The target is Activator of Hsp90 ATPase homologue 1/2-like C-terminal domain-containing protein.

Target sequence: MTLIKSPVARATMLIRRPVEEVFNAFVDPTVTTRFWFSRSSGQLAPGKTVTWYWDQYGVSGEVTVTALEKNQRIAIEWPTPVEWTFTPKGNDTTFVSIVASGFTGTDDEKVAQALDSTEGFNLVISACKALLEHGIDLQLISDKNPDAAVSGT

Starting minibinder sequence: MDEEFKRKLNEIVDKFKNSDDFEEGYEDFERDLKELAEEYKDSPYAQAELDAYAGMLGTFEFLFEYIER

All structures and binding effects described here are computational predictions, not experimental measurements.

## Trial 1: N10Q

N10Q leaves predicted binding essentially unchanged. In the starting design, Asn10 of the binder's first helix rests against target Pro146. Glutamine keeps the amide and extends it by a methylene, but the variant cannot be placed reliably on the target, so its contacts are unknown. The starting design remains the incumbent.

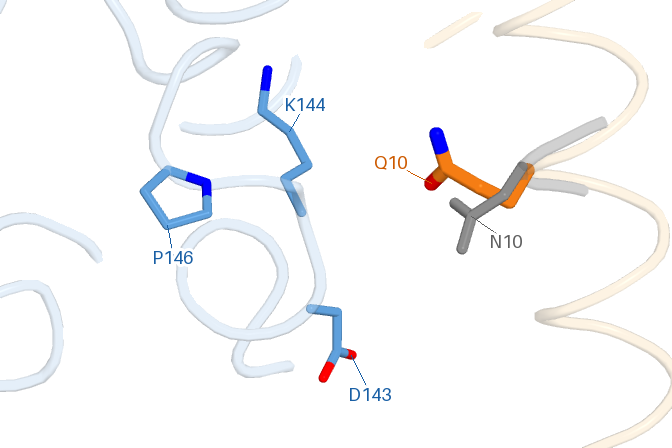
N10Q is shown with target Asp143, Lys144 and Pro146, with the old side chain in gray, the new one in orange and target residues in blue. Throughout, dashed lines are the polar contacts of just the one model drawn; the text counts only contacts that most of the models share.

## Trial 2: Y53W

The calculation disfavors Y53W. Tyr53, in the binder's third helix, lies against target Glu119 and Leu123 and hydrogen-bonds to Glu119. Tryptophan is bulkier and lacks the phenolic hydroxyl, so it may be unable to reproduce this combination of shape and polarity. That remains an inference, because the variant has no dependable modelled pose. Tyr53 is retained.

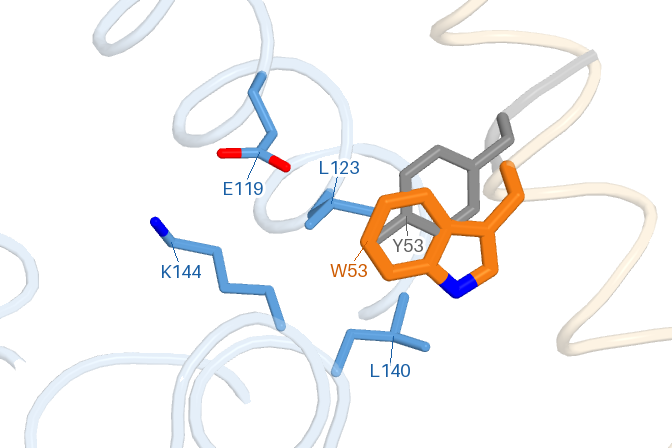
Y53W is shown with target Glu119, Leu123, Leu140 and Lys144.

## Trial 3: E49M

E49M is computed to be roughly neutral. Glu49, in the binder's third helix, contacts target Leu140 and Asp143, bringing like charges together. Methionine would remove that repulsion and offer the leucine a nonpolar partner, yet no benefit emerges. The pose is too uncertain to show why, and the incumbent stands.

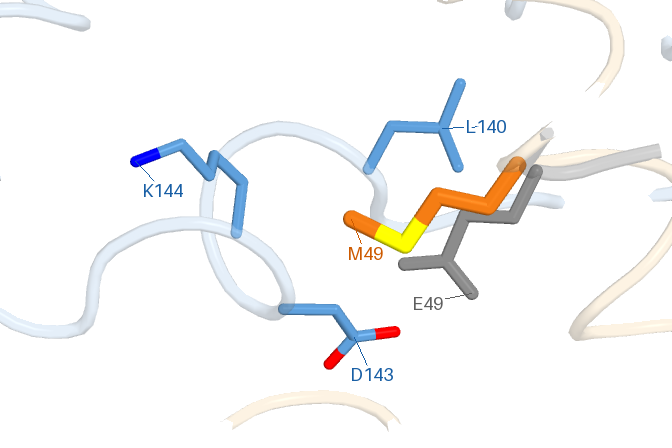
E49M is shown with target Leu140, Asp143 and Lys144.

## Trial 4: T59S

T59S is predicted to strengthen binding substantially. Thr59, in the binder's third helix, leans against target Arg10 and hydrogen-bonds to target Asn122. Serine preserves the bond to Asn122 and forms another to the backbone of Arg10, which lies in a strand. Removing the methyl group plausibly lets the hydroxyl approach that backbone.

Contacts also shift elsewhere. Binder Phe22 reaches target Met1, and binder Tyr66 reaches target Val8. Binder Ala48 leaves target Leu138, while binder Glu49 moves away from the like charge of target Asp143. The gain may therefore reflect a broader reseating of the binder as well as the new bond. The T59S design becomes the incumbent.

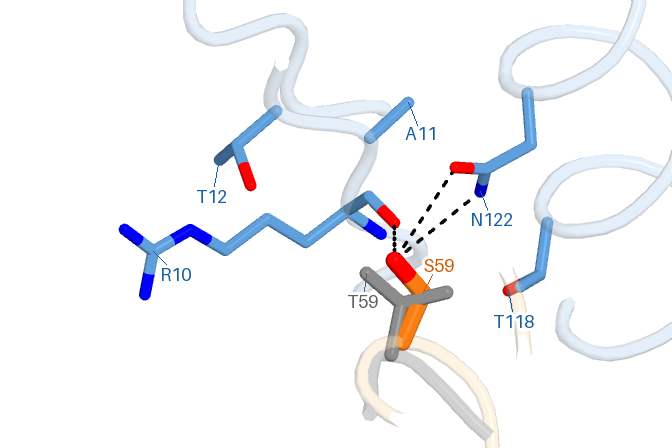
T59S is shown with target Arg10, Ala11, Thr12, Thr118 and Asn122.

## Trial 5: F62E

F62E is favored by the calculation. Phe62, about a helical turn beyond Ser59 on the binder, covers target Val8 and Arg10. Glutamate gives up this packing for a salt bridge with Arg10, suggesting that the arginine is better served by a complementary charge than by an aromatic ring. The improvement comes despite the loss of the hydrogen bond between binder Ser59 and target Asn122. The substitution is carried forward, making T59S/F62E the incumbent.

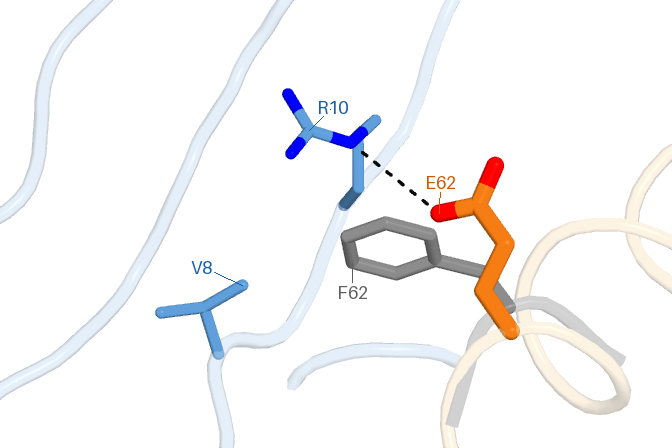
F62E is shown with target Val8 and Arg10.

## Trial 6: N10Q

On the new incumbent, N10Q again makes no appreciable difference to predicted binding. Binder Asn10 now only grazes target Lys144 and Asn145, and glutamine merely brushes Lys144. Neither amide finds a firm partner, consistent with a peripheral position. Asn10 stays.

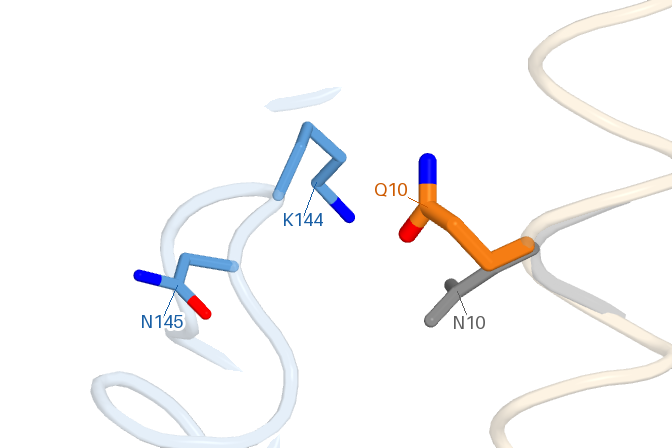
N10Q is shown with target Lys144 and Asn145.

## Trial 7: Y66K

Y66K is predicted to weaken binding sharply. Tyr66, at the end of the binder's third helix, lies along the target's N-terminal loop from Lys5 to Val8, and its backbone hydrogen-bonds to that of target Ile4. Lysine keeps only the contact with Lys5, loses the backbone bond and brings a positive charge near target Arg10. Binder Phe16 also parts from target Leu115.

New contacts from binder Ile67 to target Leu3 and Val111 do not compensate. The likely cost is the loss of a broad ring that fits the loop, perhaps compounded by repulsion. The substitution is discarded.

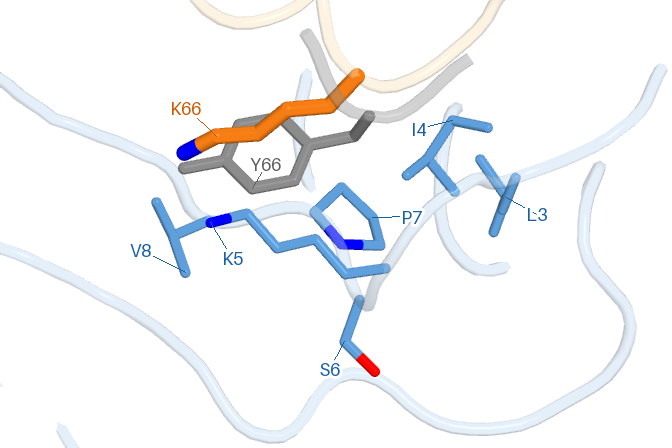
Y66K is shown with target Leu3, Ile4, Lys5, Ser6, Pro7 and Val8.

## Trial 8: Y66E

The calculation strongly disfavors Y66E. Glutamate forms a salt bridge with target Arg10 but abandons the tyrosine's loop contacts and its backbone bond to target Ile4. Binder Ile67 also separates from target Met1, and binder Glu68 loses its backbone bond to target Thr2.

Because either charge fares poorly at position 66, repulsion alone is unlikely to explain the lysine result. The kind of salt bridge that helps at position 62 apparently cannot pay for lost loop packing here. The incumbent is unchanged.

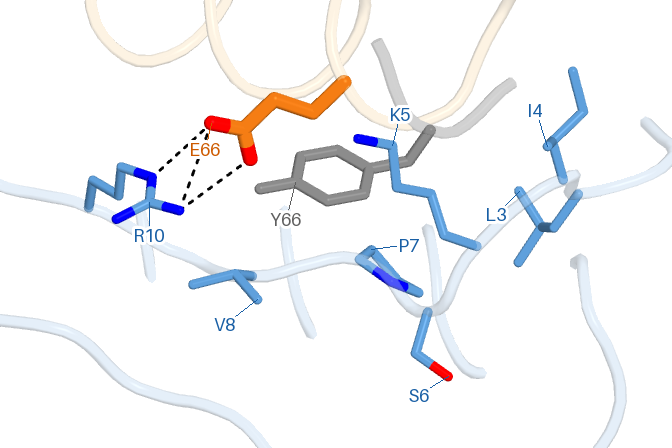
Y66E is shown with target Leu3, Ile4, Lys5, Ser6, Pro7, Val8 and Arg10.

## Trial 9: R69N

With R69N, computed binding stays about the same. Position 69 ends the binder's C-terminal loop, where neither arginine nor asparagine makes persistent contact with the target. The positive charge appears dispensable, but removing it brings no advantage, so Arg69 remains.

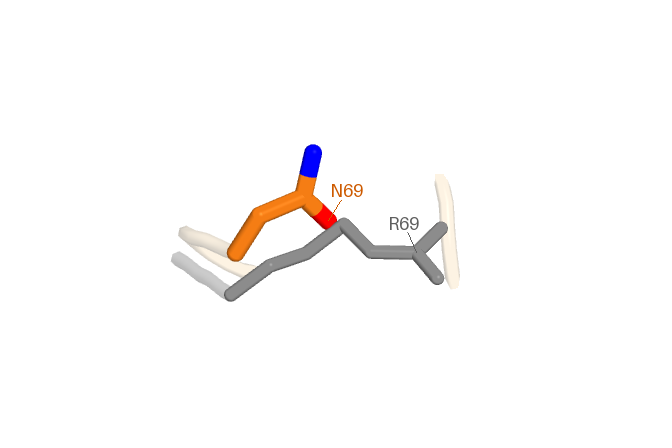
R69N is shown, with no target residue near enough to be drawn.

## Trial 10: M1S

The calculation is indifferent to M1S. The binder's own Met1 lies in its N-terminal loop and has no lasting partner on the target. The smaller, polar serine has none either, which probably accounts for the lack of effect. The substitution is not adopted.

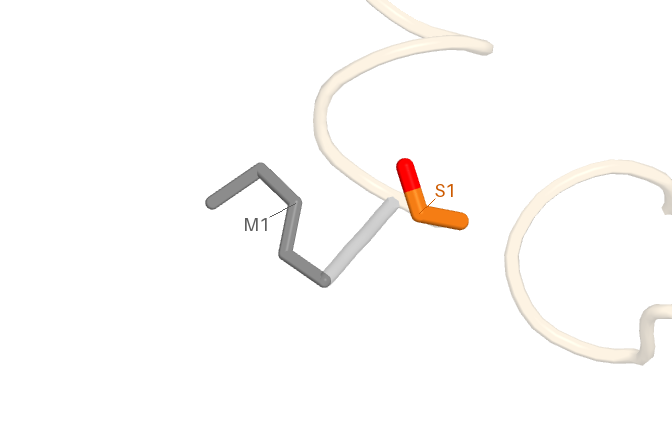
M1S is shown with the old binder superposed on the new pose and no target residue near enough to be drawn.

## Trial 11: E49D

E49D is neither favored nor disfavored to any clear degree. In the incumbent, binder Glu49 touches target Leu140. The shorter aspartate loses that contact and sits near the negative charge of target Asp143. Elsewhere, binder Ser59 regains its bond to target Asn122, while binder Lys17 loses its packing against target Glu119. These changes may offset one another, although the similar result with methionine suggests that position 49 is simply tolerant. Glu49 is kept.

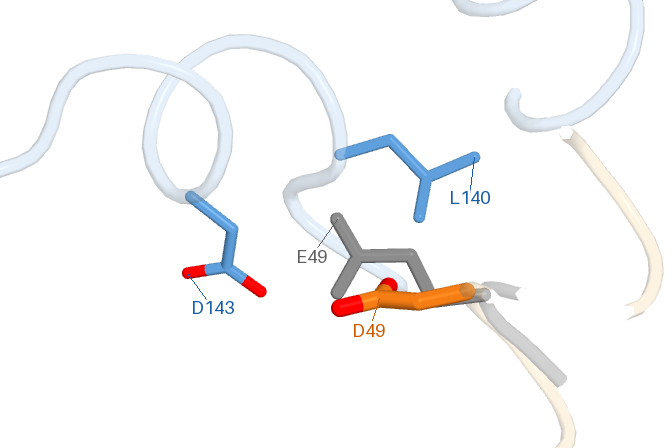
E49D is shown with target Leu140 and Asp143.

## Trial 12: K17R

K17R is computed to be highly unfavorable. Lys17, in the binder's first helix, lays its side chain against target Leu115 and Glu119 and forms salt bridges with target Asp116 and Glu119. Arginine preserves the bridges but loses the packing and comes close to the like charge of target Lys144. Binder Tyr66 also slips off target Val8.

The broader guanidinium group probably fits this site less well than the slender lysine, so conserving charge is not sufficient. The incumbent keeps Lys17.

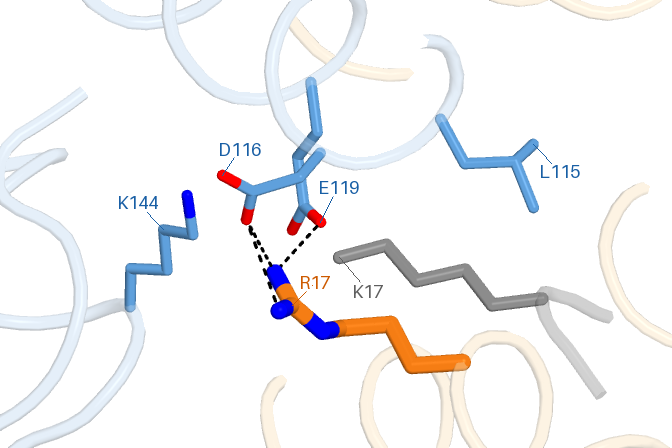
K17R is shown with target Leu115, Asp116, Glu119 and Lys144.

## Trial 13: Y53L

A large loss of binding is predicted for Y53L. Leucine makes no sustained target contact, forfeiting the tyrosine's hydrogen bond to target Glu119 and its packing against Glu119 and Leu123. The binder's first helix rearranges its contacts, with Lys6 leaving target Asp143, Lys6 and Leu9 meeting target Leu140, and Asn10 meeting target Lys144, but this does not rescue the design.

Since both a larger and a smaller side chain are disfavored, the site appears to need tyrosine's particular reach and hydroxyl. Tyr53 again stays.

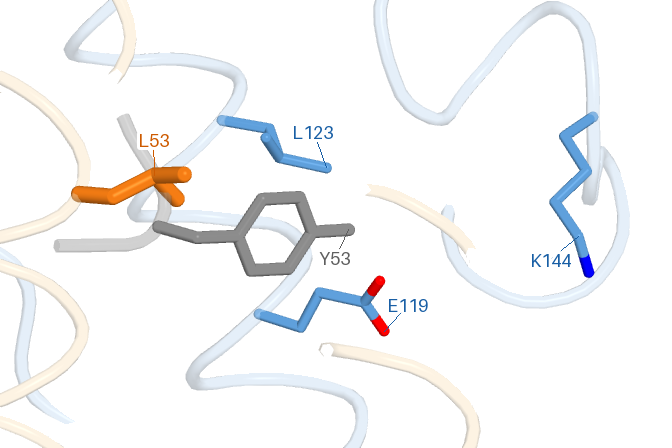
Y53L is shown with target Glu119, Leu123 and Lys144.

## Trial 14: V13Y

V13Y is strongly disfavored by the calculation. Val13, in the binder's first helix, only skims target Glu119, whereas tyrosine presses against it and forms a hydrogen bond. However, binder Lys17 loses its salt bridge and packing with Glu119, and binder Phe60 loses contact with it as well. The added ring seems to displace better partners from an already occupied residue. Val13 is retained.

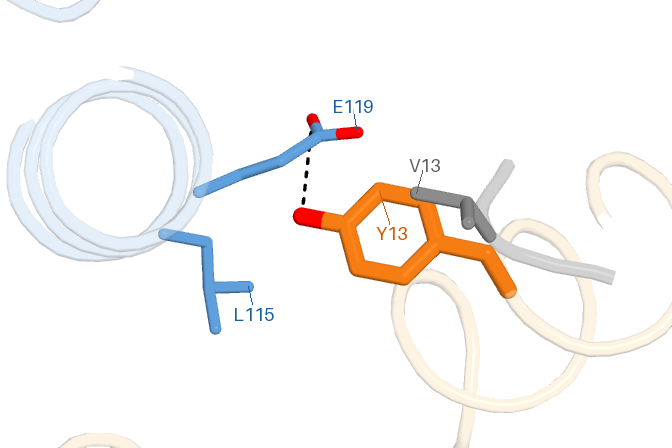
V13Y is shown with target Leu115 and Glu119.

## Trial 15: E62P

E62P is predicted to weaken binding markedly. Proline removes the salt bridge to target Arg10 and makes no stable contact in its place. It also lacks the backbone NH used in helical hydrogen bonding and may distort the binder's third helix. Consistent with a wider disturbance, binder Leu63 leaves target Ala114 and binder Phe22 leaves target Leu115.

The bond from binder Ser59 to target Asn122 returns, as it does with Y66K and Y66E, so its presence is a poor guide to the outcome. Glu62 remains in the incumbent.

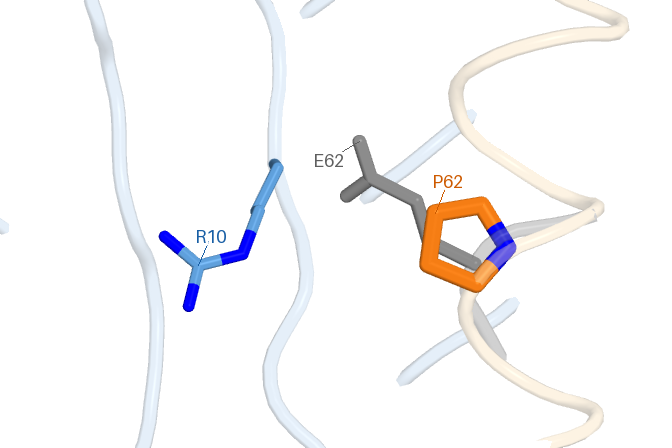
E62P is shown with target Arg10.

## Trial 16: Y66I

The computed effect of Y66I is very unfavorable. Isoleucine preserves the backbone bond to target Ile4 and contacts target Leu3, Lys5 and Pro7, but it misses Ser6 and Val8. Farther away, binder Lys17 loses its packing against target Leu115 and Glu119, and binder Phe60 loses contact with Glu119.

Hydrophobicity and the backbone bond thus appear insufficient. Taken with the charged variants, this suggests that the tyrosine ring both covers the loop and helps seat the rest of the binder. The incumbent stands.

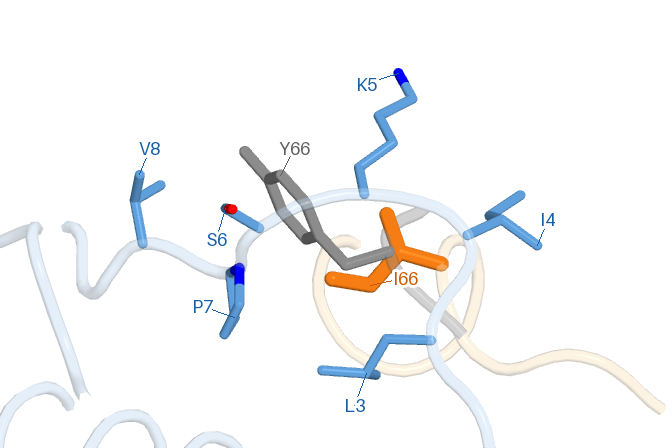
Y66I is shown with target Leu3, Ile4, Lys5, Ser6, Pro7 and Val8.

## The final design and the target's preferences

The best design overall is T59S/F62E, which has a confidently modelled interface and is predicted to bind much more strongly than the starting design.

Final sequence: MDEEFKRKLNEIVDKFKNSDDFEEGYEDFERDLKELAEEYKDSPYAQAELDAYAGMLGSFEELFEYIER

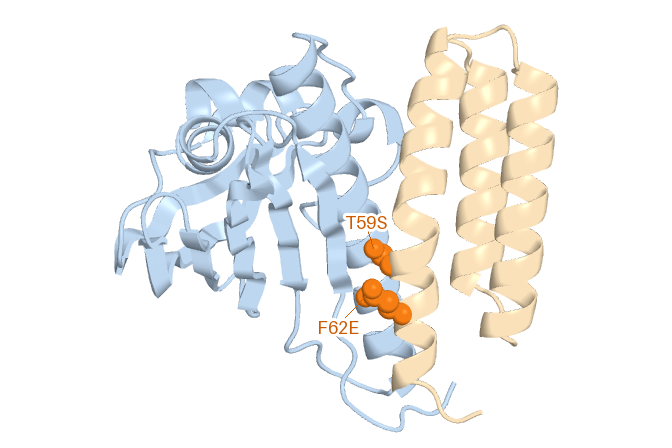
The whole final complex is shown with the target in pale blue, the binder in pale orange and the side chains changed by T59S/F62E as orange spheres.

Near target Arg10, the predictions favor a small hydroxyl side chain at binder position 59 to reach the backbone, and glutamate at 62 to pair with the charge. They favor tyrosine at 66 along the target's N-terminal loop. Around target Glu119, they favor tyrosine at 53, lysine at 17 and the compact valine at 13. Binder Phe16, Phe22, Phe60 and Leu63 surround target Leu115 with nonpolar surface, and Met56 covers target Leu123, although their importance is untested. Binder positions 1, 10, 49 and 69 tolerate the substitutions tried.

The calculations argue against proline at 62, arginine at 17, added bulk at 13, and the replacements tried for Tyr53 and Tyr66. More generally, they discourage gaining a hydrogen bond or salt bridge at the expense of established contacts with the target's N-terminal loop or Glu119.